Mutating a minibinder against a CBS domain-containing protein

A lone histidine, set in a loop, stood out among the largely helical residues of the binding site. The target was a CBS domain-containing protein from a Saprospiraceae bacterium, possibly a single domain of it, and the binder was a 63-residue miniprotein whose two helices lay against the site.

Target sequence: MNVNAPVSDYMSYPPYSVQPEDPLKLAQELFLEHQIHHLLVTEDEQLRGILSYGDLLYLLNRMDNDGFEAYRNQVRLKNYKVNEIMSSQVITLQKDEPLLNALNLFLEKRINALPIMDGDKLVGIITTRDIIKNLVKAAAVKTAS

Starting binder sequence: MSPAERFAPLYLRELDRKWRRALRKARRSGSPGDLAIARYLYAVLSEIRRSLRAAGIYFEGDQ

Computed backbone of the complex, before any changes:
Amino acid sequence: MNVNAPVSDYMSYPPYSVQPEDPLKLAQELFLEHQIHHLLVTEDEQLRGILSYGDLLYLLNRMDNDGFEAYRNQVRLKNYKVNEIMSSQVITLQKDEPLLNALNLFLEKRINALPIMDGDKLVGIITTRDIIKNLVKAAAVKTAS
Amino acid sequence: MSPAERFAPLYLRELDRKWRRALRKARRSGSPGDLAIARYLYAVLSEIRRSLRAAGIYFEGDQ
């Protein structure tokens, strides 16, 4: 990986997204279907927040002190909206920023995903899982050589 | 090591610390919810370690 290359060279696009008023059930379905851990929250093509699989787990397991956990979780998934558990203070990068800036933010801010912007337009996402996948891919190419 | 390769051991160390904290919380509380968080972090950590090891990428303190 070239850490001086634009972050857009390593980002996933288009990013999976949901809207603030969407039920958490939709978010759960997207996490599972696409095997992803982060969803961007958009409204009128504007970035409003980010939702992680960990945020969903925290809600679903909060106050799990009775025998009705499965039923309660189904009610929570249908009745809670994305904007009730999303993070609305989102750190972003511009598409032309070097990959090194993403690596530093992941470590310094202890975050796992960064929306990638082109001016005001959301164009992608980069995650810590993307970094690991690229390291694995680069090592496989060297071994095959 | 490349700068990206230096990222992986630092990230793994941070993730391991987060998992161990979650595990201690779960042991103290006995809560199924706290256990679910600890299990999730362990699964993520294990997936990353397994993927890196399969690619021949090893770090100090890597088990």

All structures were computed, as was every judgment of whether binding rose, fell or held steady; nothing was measured. Each variant carried mutations in the binder and was compared with its parent, the best design up to that point.

Variant 1. Tyrosine 40 to histidine changed a second-helix residue that had hydrogen-bonded to target His37 and packed against it, Tyr53, Gly54 and Leu57. This variant was predicted to outperform the starting design and became the parent. The histidine still lay against target His37, Tyr53 and Leu57, but without the hydrogen bond or the Gly54 contact. A smaller ring may have fitted more comfortably, though the contacts alone did not explain the gain.

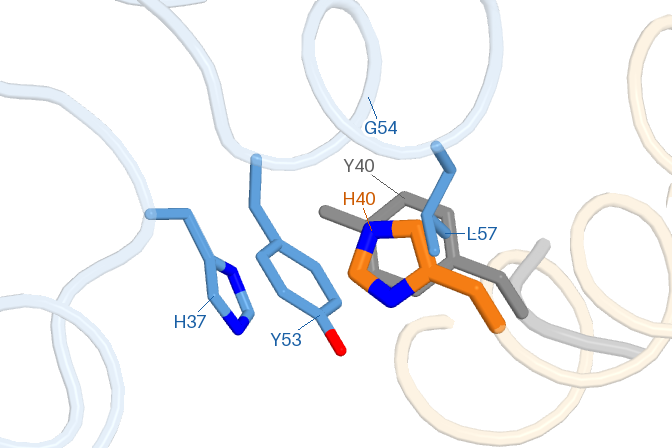
Tyrosine 40 to histidine beside target His37, Tyr53, Gly54 and Leu57, with the old side chain gray, the new one orange and target residues blue. Dashes in these pictures mark polar contacts in a single prediction; the text follows the consensus of the predictions, so the two can differ.

Variant 2. Phenylalanine 7 to leucine was paired with tyrosine 11 to phenylalanine, both in the first helix. The phenylalanine had nestled among target Leu103, Phe106, Leu107, Thr128 and Ile131, while the tyrosine had hydrogen-bonded to Asn112 and Thr128. Modelled binding was severely compromised, and no reliable complex emerged. The loss of a ring, of a hydroxyl or of both could have been responsible.

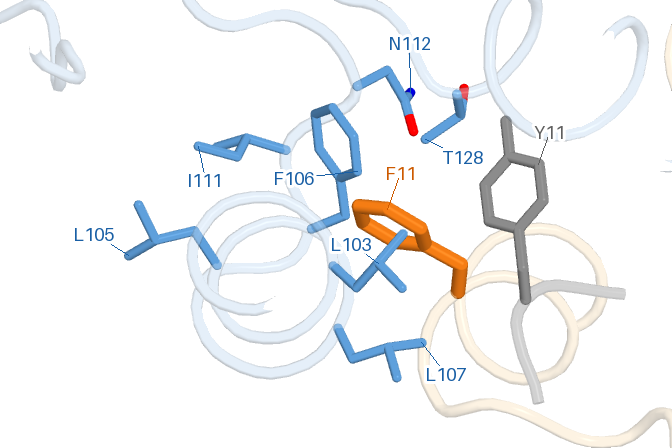
Tyrosine 11 to phenylalanine, overlaid on the parent's pose, near target Phe106, Leu107, Asn112 and Thr128.

Variant 3. Serine 31 to asparagine, in the loop between the helices, came with isoleucine 48 to serine in the second helix. The serine had hydrogen-bonded to target Asn61, and the isoleucine had rested on Ile132. The variant gained predicted affinity, and both mutations were carried forward. Binder Asn31 and Pro32 now met target Met63, and binder Gly33 formed a backbone hydrogen bond with Asn61. Binder Ser48 only grazed target Ile132, which binder Tyr11 now reached. Closer seating of the loop may have helped, but neither mutation was tested alone.

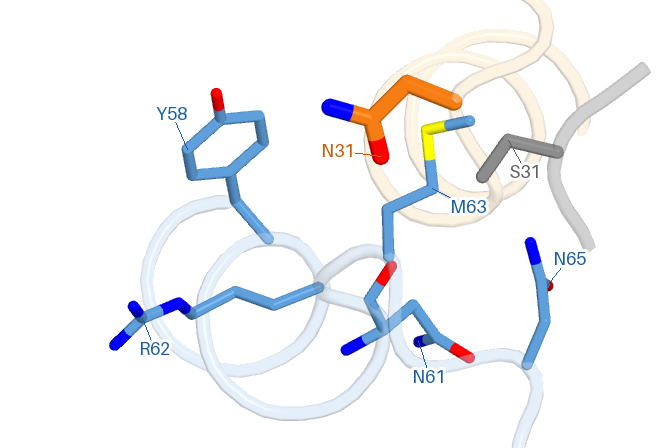
Serine 31 to asparagine near target Asn61, Arg62 and Met63.

Variant 4. Glutamate 47 to glutamine and alanine 55 to glutamine altered two second-helix residues, the first salt-bridged to target Arg129 and the second lying against Val136. Following these mutations, the computed complex showed greatly impaired binding. Its arrangement was too uncertain to read. Removing the charge or crowding the valine were both plausible causes.

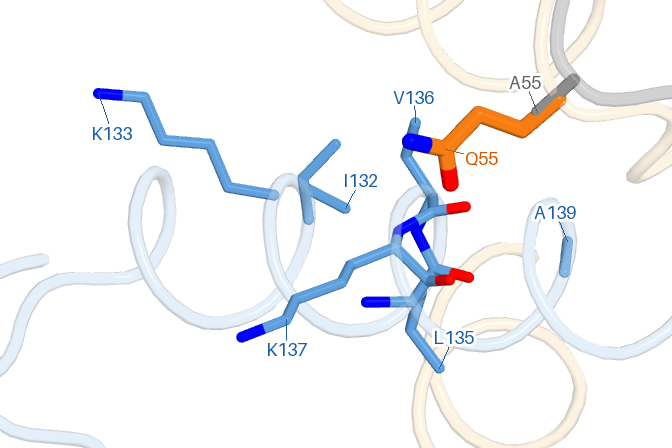
Alanine 55 to glutamine, overlaid on the parent's pose, near target Leu135, Val136 and Ala139.

Variant 5. Phenylalanine 7 to leucine was combined with aspartate 34 to leucine. The ring had contacted target Leu103, Phe106, Leu107 and Ile131, whereas the aspartate, early in the second helix, had just brushed Tyr58. The pair appeared to compromise predicted binding heavily. The binder shifted, with its Leu7 losing target Leu103 and its Leu34 meeting Leu60. Binder Tyr11 lost its hydrogen bond to target Thr128, and binder Glu14 its salt bridge to Arg110. The blame could not be assigned to either leucine.

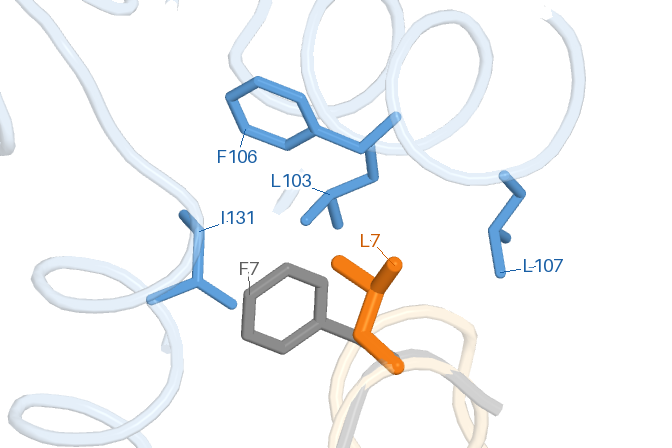
Phenylalanine 7 to leucine among target Leu103, Phe106, Leu107 and Ile131, with the parent overlaid on the variant's pose.

Variant 6. Phenylalanine 7 to isoleucine placed a branched side chain in that same hydrophobic pocket. Predicted binding resembled that of the parent, which was retained. The isoleucine touched target Leu103, Phe106, Leu107 and Thr128 in a shifted pose that lost the same two polar links as variant 5. New packing, including binder Pro3 on target Leu103 and binder Arg6 on Leu107, may have compensated. An aromatic ring was evidently not essential here.

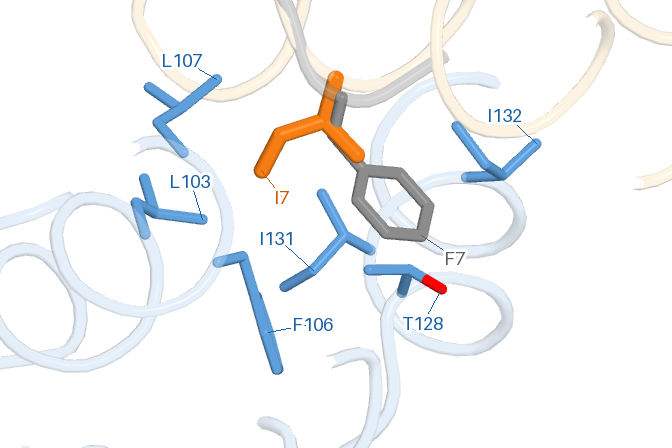
Phenylalanine 7 to isoleucine among target Leu103, Phe106, Leu107 and Thr128, with the parent overlaid on the variant's pose.

Variant 7. Proline 3 to isoleucine and glycine 33 to isoleucine changed the beginning of each helix. The proline had touched target Val3 and Leu100, and the glycine had bonded through its backbone to Asn61. The variant underperformed the parent in modelled binding. Binder Ile3 spread across target Leu100, Leu103, Asn104 and Leu107, and binder Ile33 met Leu60 and Asn61, but binder Pro32 and Ala36 lost their contacts. The added bulk may have unsettled the fit at either end.

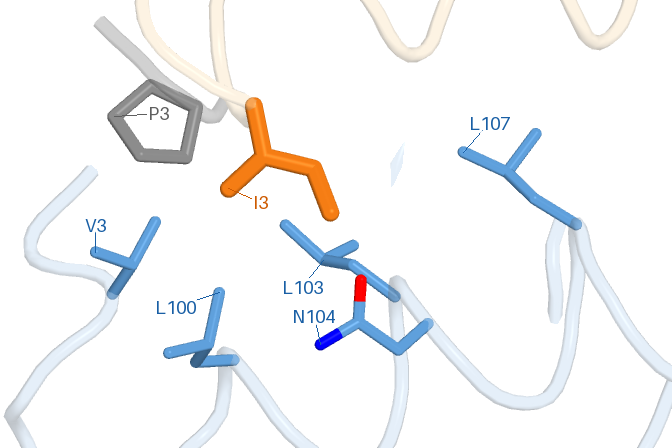
Proline 3 to isoleucine near target Val3, Leu100, Leu103, Asn104 and Leu107.

Variant 8. Phenylalanine 7 to tyrosine added a hydroxyl to the ring beside target Leu103 and Phe106, while glutamate 47 to valine removed the partner of target Arg129. With both in place, binding would probably have been much weaker, according to the prediction. No dependable pose was found. Burying a polar group and losing a salt bridge could each be costly, and this pair could not distinguish them.

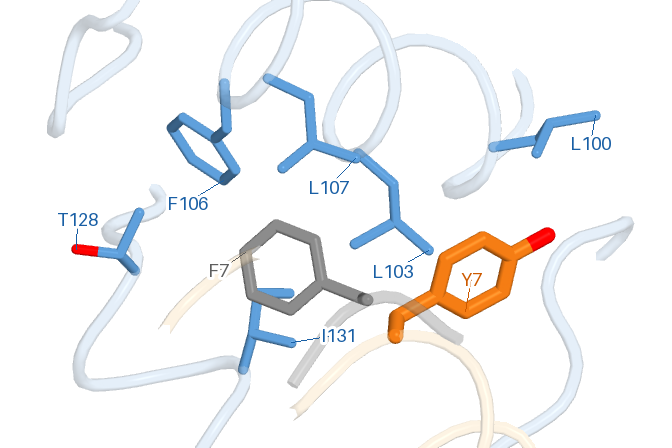
Phenylalanine 7 to tyrosine, overlaid on the parent's pose, among target Leu103, Phe106, Leu107 and Ile131.

Variant 9. Alanine 55 to threonine enlarged the small residue facing target Val136. The variant lost predicted affinity. The threonine reached both Val136 and Ala139, while binder Ile57 lost its own contact with target Ala139. Space at this end of the helix seemed limited, an inference also consistent with the glutamine in variant 4.

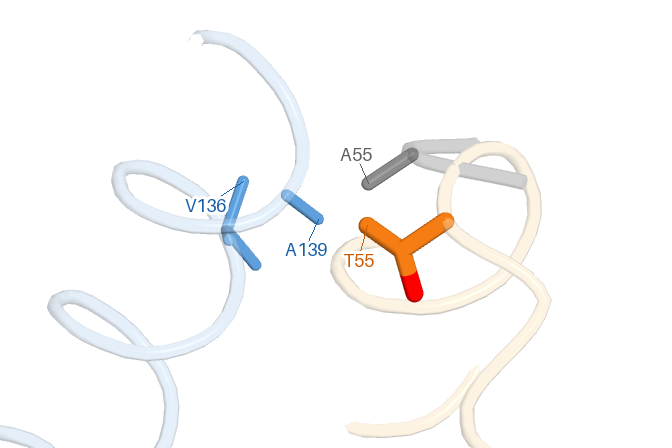
Alanine 55 to threonine beside target Val136 and Ala139.

Variant 10. Alanine 4 to glycine removed a methyl group that had rested on target Met1. The computed complex showed essentially unchanged binding, and the parent stayed. The glycine only skimmed target Met1, Val3, Leu103 and Leu135, suggesting that the methyl had contributed little.

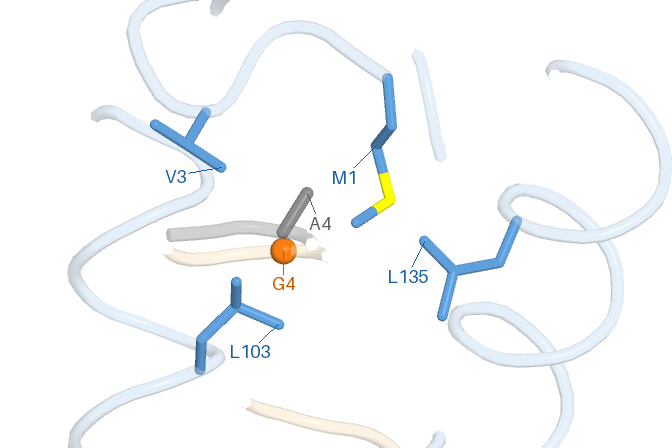
Alanine 4 to glycine near target Met1, Val3, Leu103 and Leu135.

Variant 11. Alanine 36 to proline replaced a residue lying against target Asn61. The mutation appeared neutral in the prediction and was not kept. Proline preserved that contact, although binder Gly33 lost its backbone bond to the same asparagine. A position so near the start of a helix may have tolerated the rigid ring.

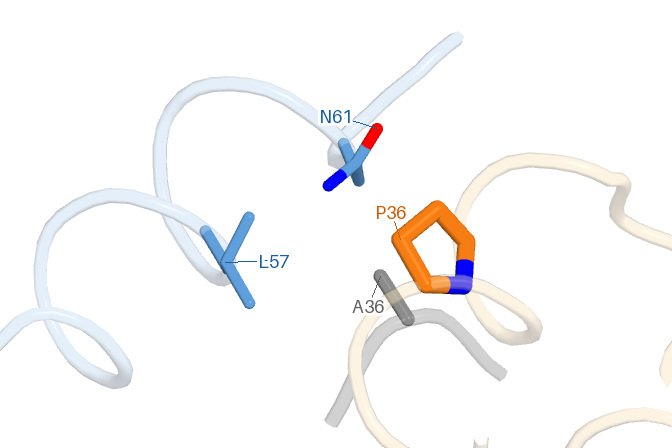
Alanine 36 to proline beside target Leu57 and Asn61.

Variant 12. Serine 51 to alanine changed a second-helix residue at the fringe of target Ile132 and Val136. Modelled binding was comparable to that of the parent, which remained in place. The alanine made only a glancing contact with Val136, so the hydroxyl had probably done little.

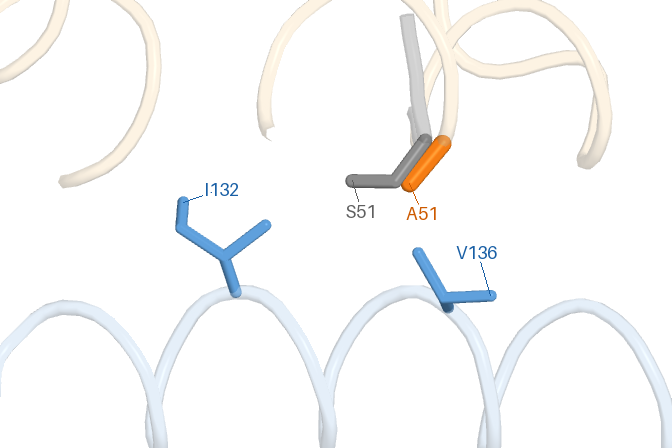
Serine 51 to alanine near target Ile132 and Val136.

Variant 13. Tyrosine 11 to asparagine shortened a side chain that had hydrogen-bonded to target Thr128 and packed against it and Ile132. The variant fell far below the parent in predicted binding and had no trustworthy pose. Asparagine, although polar, probably lacked both the reach and the packing surface of tyrosine. The phenylalanine in variant 2 had likewise lacked the distant hydroxyl.

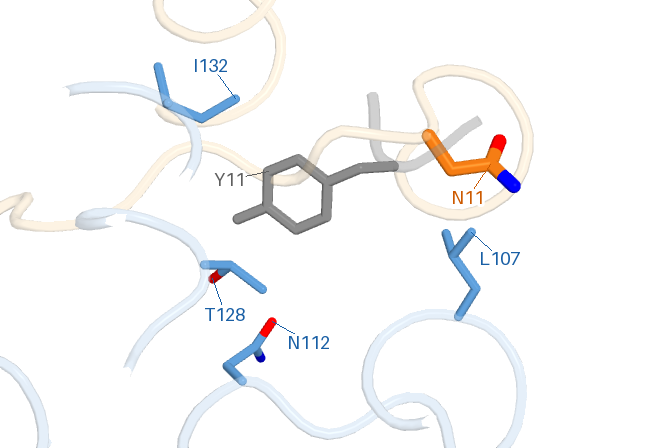
Tyrosine 11 to asparagine, overlaid on the parent's pose, near target Leu107, Asn112, Thr128 and Ile132.

Variant 14. Serine 29 to asparagine and aspartate 34 to valine flanked the binder's loop, where the old residues had lightly touched target Met63 and Tyr58, respectively. Binding was expected to be badly compromised, and the binder could not be placed with confidence. Such faint contacts did not explain the loss. Serine and aspartate often stabilize helix ends, so the binder's own shape may have suffered.

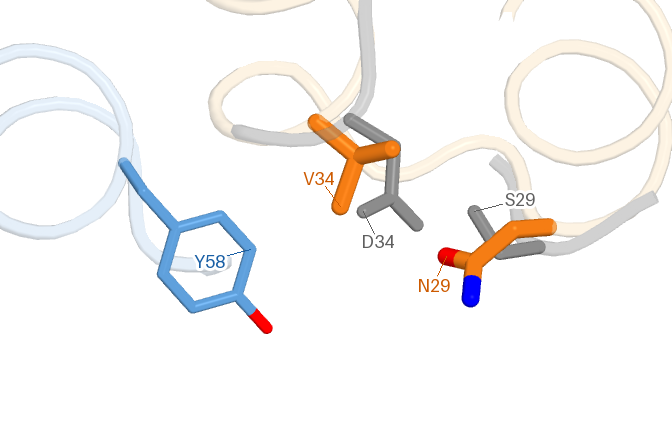
Serine 29 to asparagine and aspartate 34 to valine, overlaid on the parent's pose, with target Tyr58.

Variant 15. Phenylalanine 7 to tyrosine was made alone, in the pocket of target Leu103, Phe106, Leu107 and Ile131. Predicted affinity dropped sharply, with no convincing complex. The pocket had accepted isoleucine but apparently could not accommodate the extra length or polarity of the hydroxyl. This mutation could account for variant 8 by itself, leaving the role of binder Glu47 unresolved.

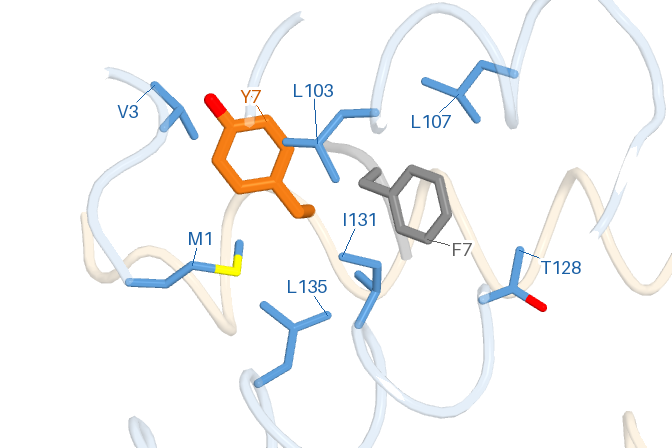
Phenylalanine 7 to tyrosine near target Leu103, Leu107, Thr128 and Ile131.

Variant 16. Leucine 52 to valine trimmed a second-helix residue that had packed against target Ile132. The modelled binding was greatly impaired, and the pose became uncertain. Valine is shorter and less favorable in helices, so it may have left a gap or weakened the helix.

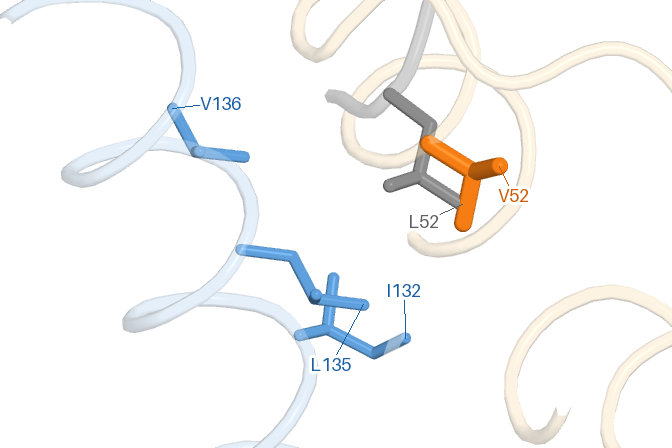
Leucine 52 to valine near target Ile132, Leu135 and Val136.

Variant 17. Proline 9 to methionine changed a first-helix residue with no persistent target contact. It appeared to boost predicted binding greatly, and this variant became the parent. Methionine made no lasting contact either, but binder Ala4 gained target Leu135 and binder His40 regained Tyr53. Proline interrupts backbone hydrogen bonding within a helix, so its removal probably steadied the segment carrying binder Phe7 and Tyr11.

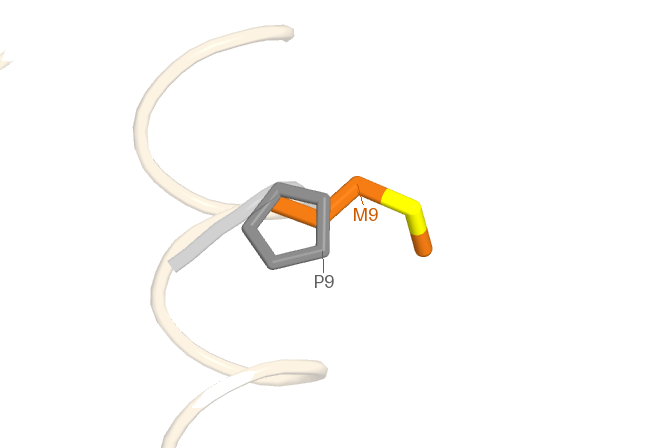
Proline 9 to methionine, with no target residue close enough to be drawn.

Variant 18. Asparagine 31 to arginine was joined by valine 44 to isoleucine in the second helix. In the parent, these residues had only grazed target Asn61 and His37, respectively. Predicted binding surpassed that of the parent, and both mutations were kept. The arginine hydrogen-bonded to target Asn61 and to the backbone of Asn61 and Asp64, and it lay against Asp64. The isoleucine packed on target His37, while binder Asp34 gained hydrogen bonds to Asn61. Both longer side chains seemed to close gaps, though their contributions were not separated.

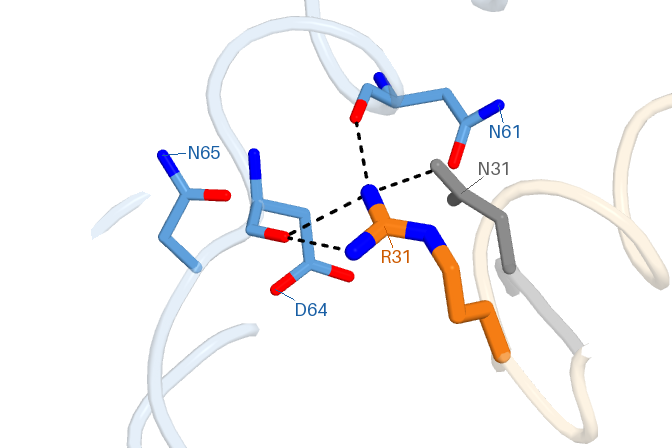
Asparagine 31 to arginine beside target Asn61, Asp64 and Asn65.

Variant 19. Leucine 23 to arginine replaced a first-helix residue that made no regular contact with the target. The variant matched the parent in computed binding and was not adopted. The arginine also stayed clear of the target, which probably explained the lack of effect.

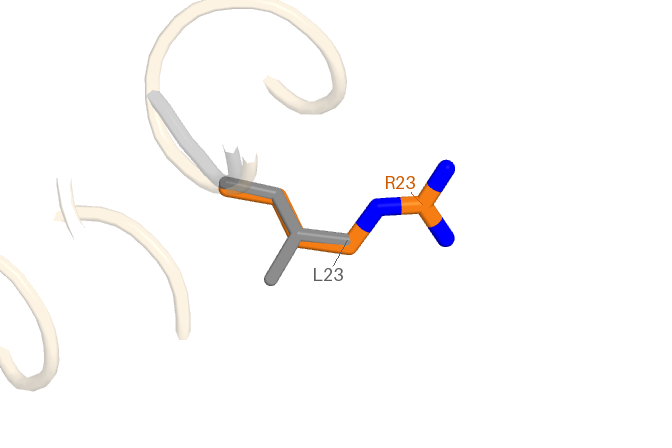
Leucine 23 to arginine, with no target residue near enough to be drawn.

Variant 18 was the best design overall, with a confidently modelled interface and far better predicted binding than the start. It differed from the starting binder at Met9, Arg31, His40, Ile44 and Ser48.

Final binder sequence: MSPAERFAMLYLRELDRKWRRALRKARRSGRPGDLAIARHLYAILSESRRSLRAAGIYFEGDQ

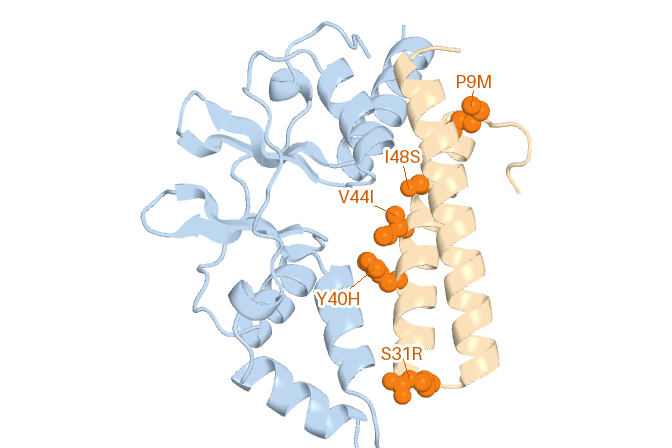
The final complex, with the target pale blue, the binder pale orange and side chains that differ from the start shown as orange spheres.

The predictions favored an unbroken first helix, free of proline at position 9, presenting two anchors. Position 7 needed a nonpolar side chain for the pocket around target Leu103, Phe106 and Leu107, where phenylalanine or isoleucine served and tyrosine did not. Position 11 favored tyrosine, which offered both packing and a hydrogen bond to target Thr128.

Along the second helix, the models preferred histidine to tyrosine at position 40, against target His37, Tyr53 and Leu57. They also favored a full-length leucine at 52 against target Ile132 and a small alanine at 55 against Val136. Arg31 and Asp34 of the binder supplied polar contacts around target Asn61, and binder Ile44 packed on His37, although the evidence for these three came only from paired mutations. Hydrophobic replacements at 34 and uncharged ones at 47 appeared only in pairs with much poorer predicted binding, so they warranted caution. The clearest changes to avoid were a hydroxyl on the ring at 7, shorter side chains at 11 or 52, and extra bulk at 55.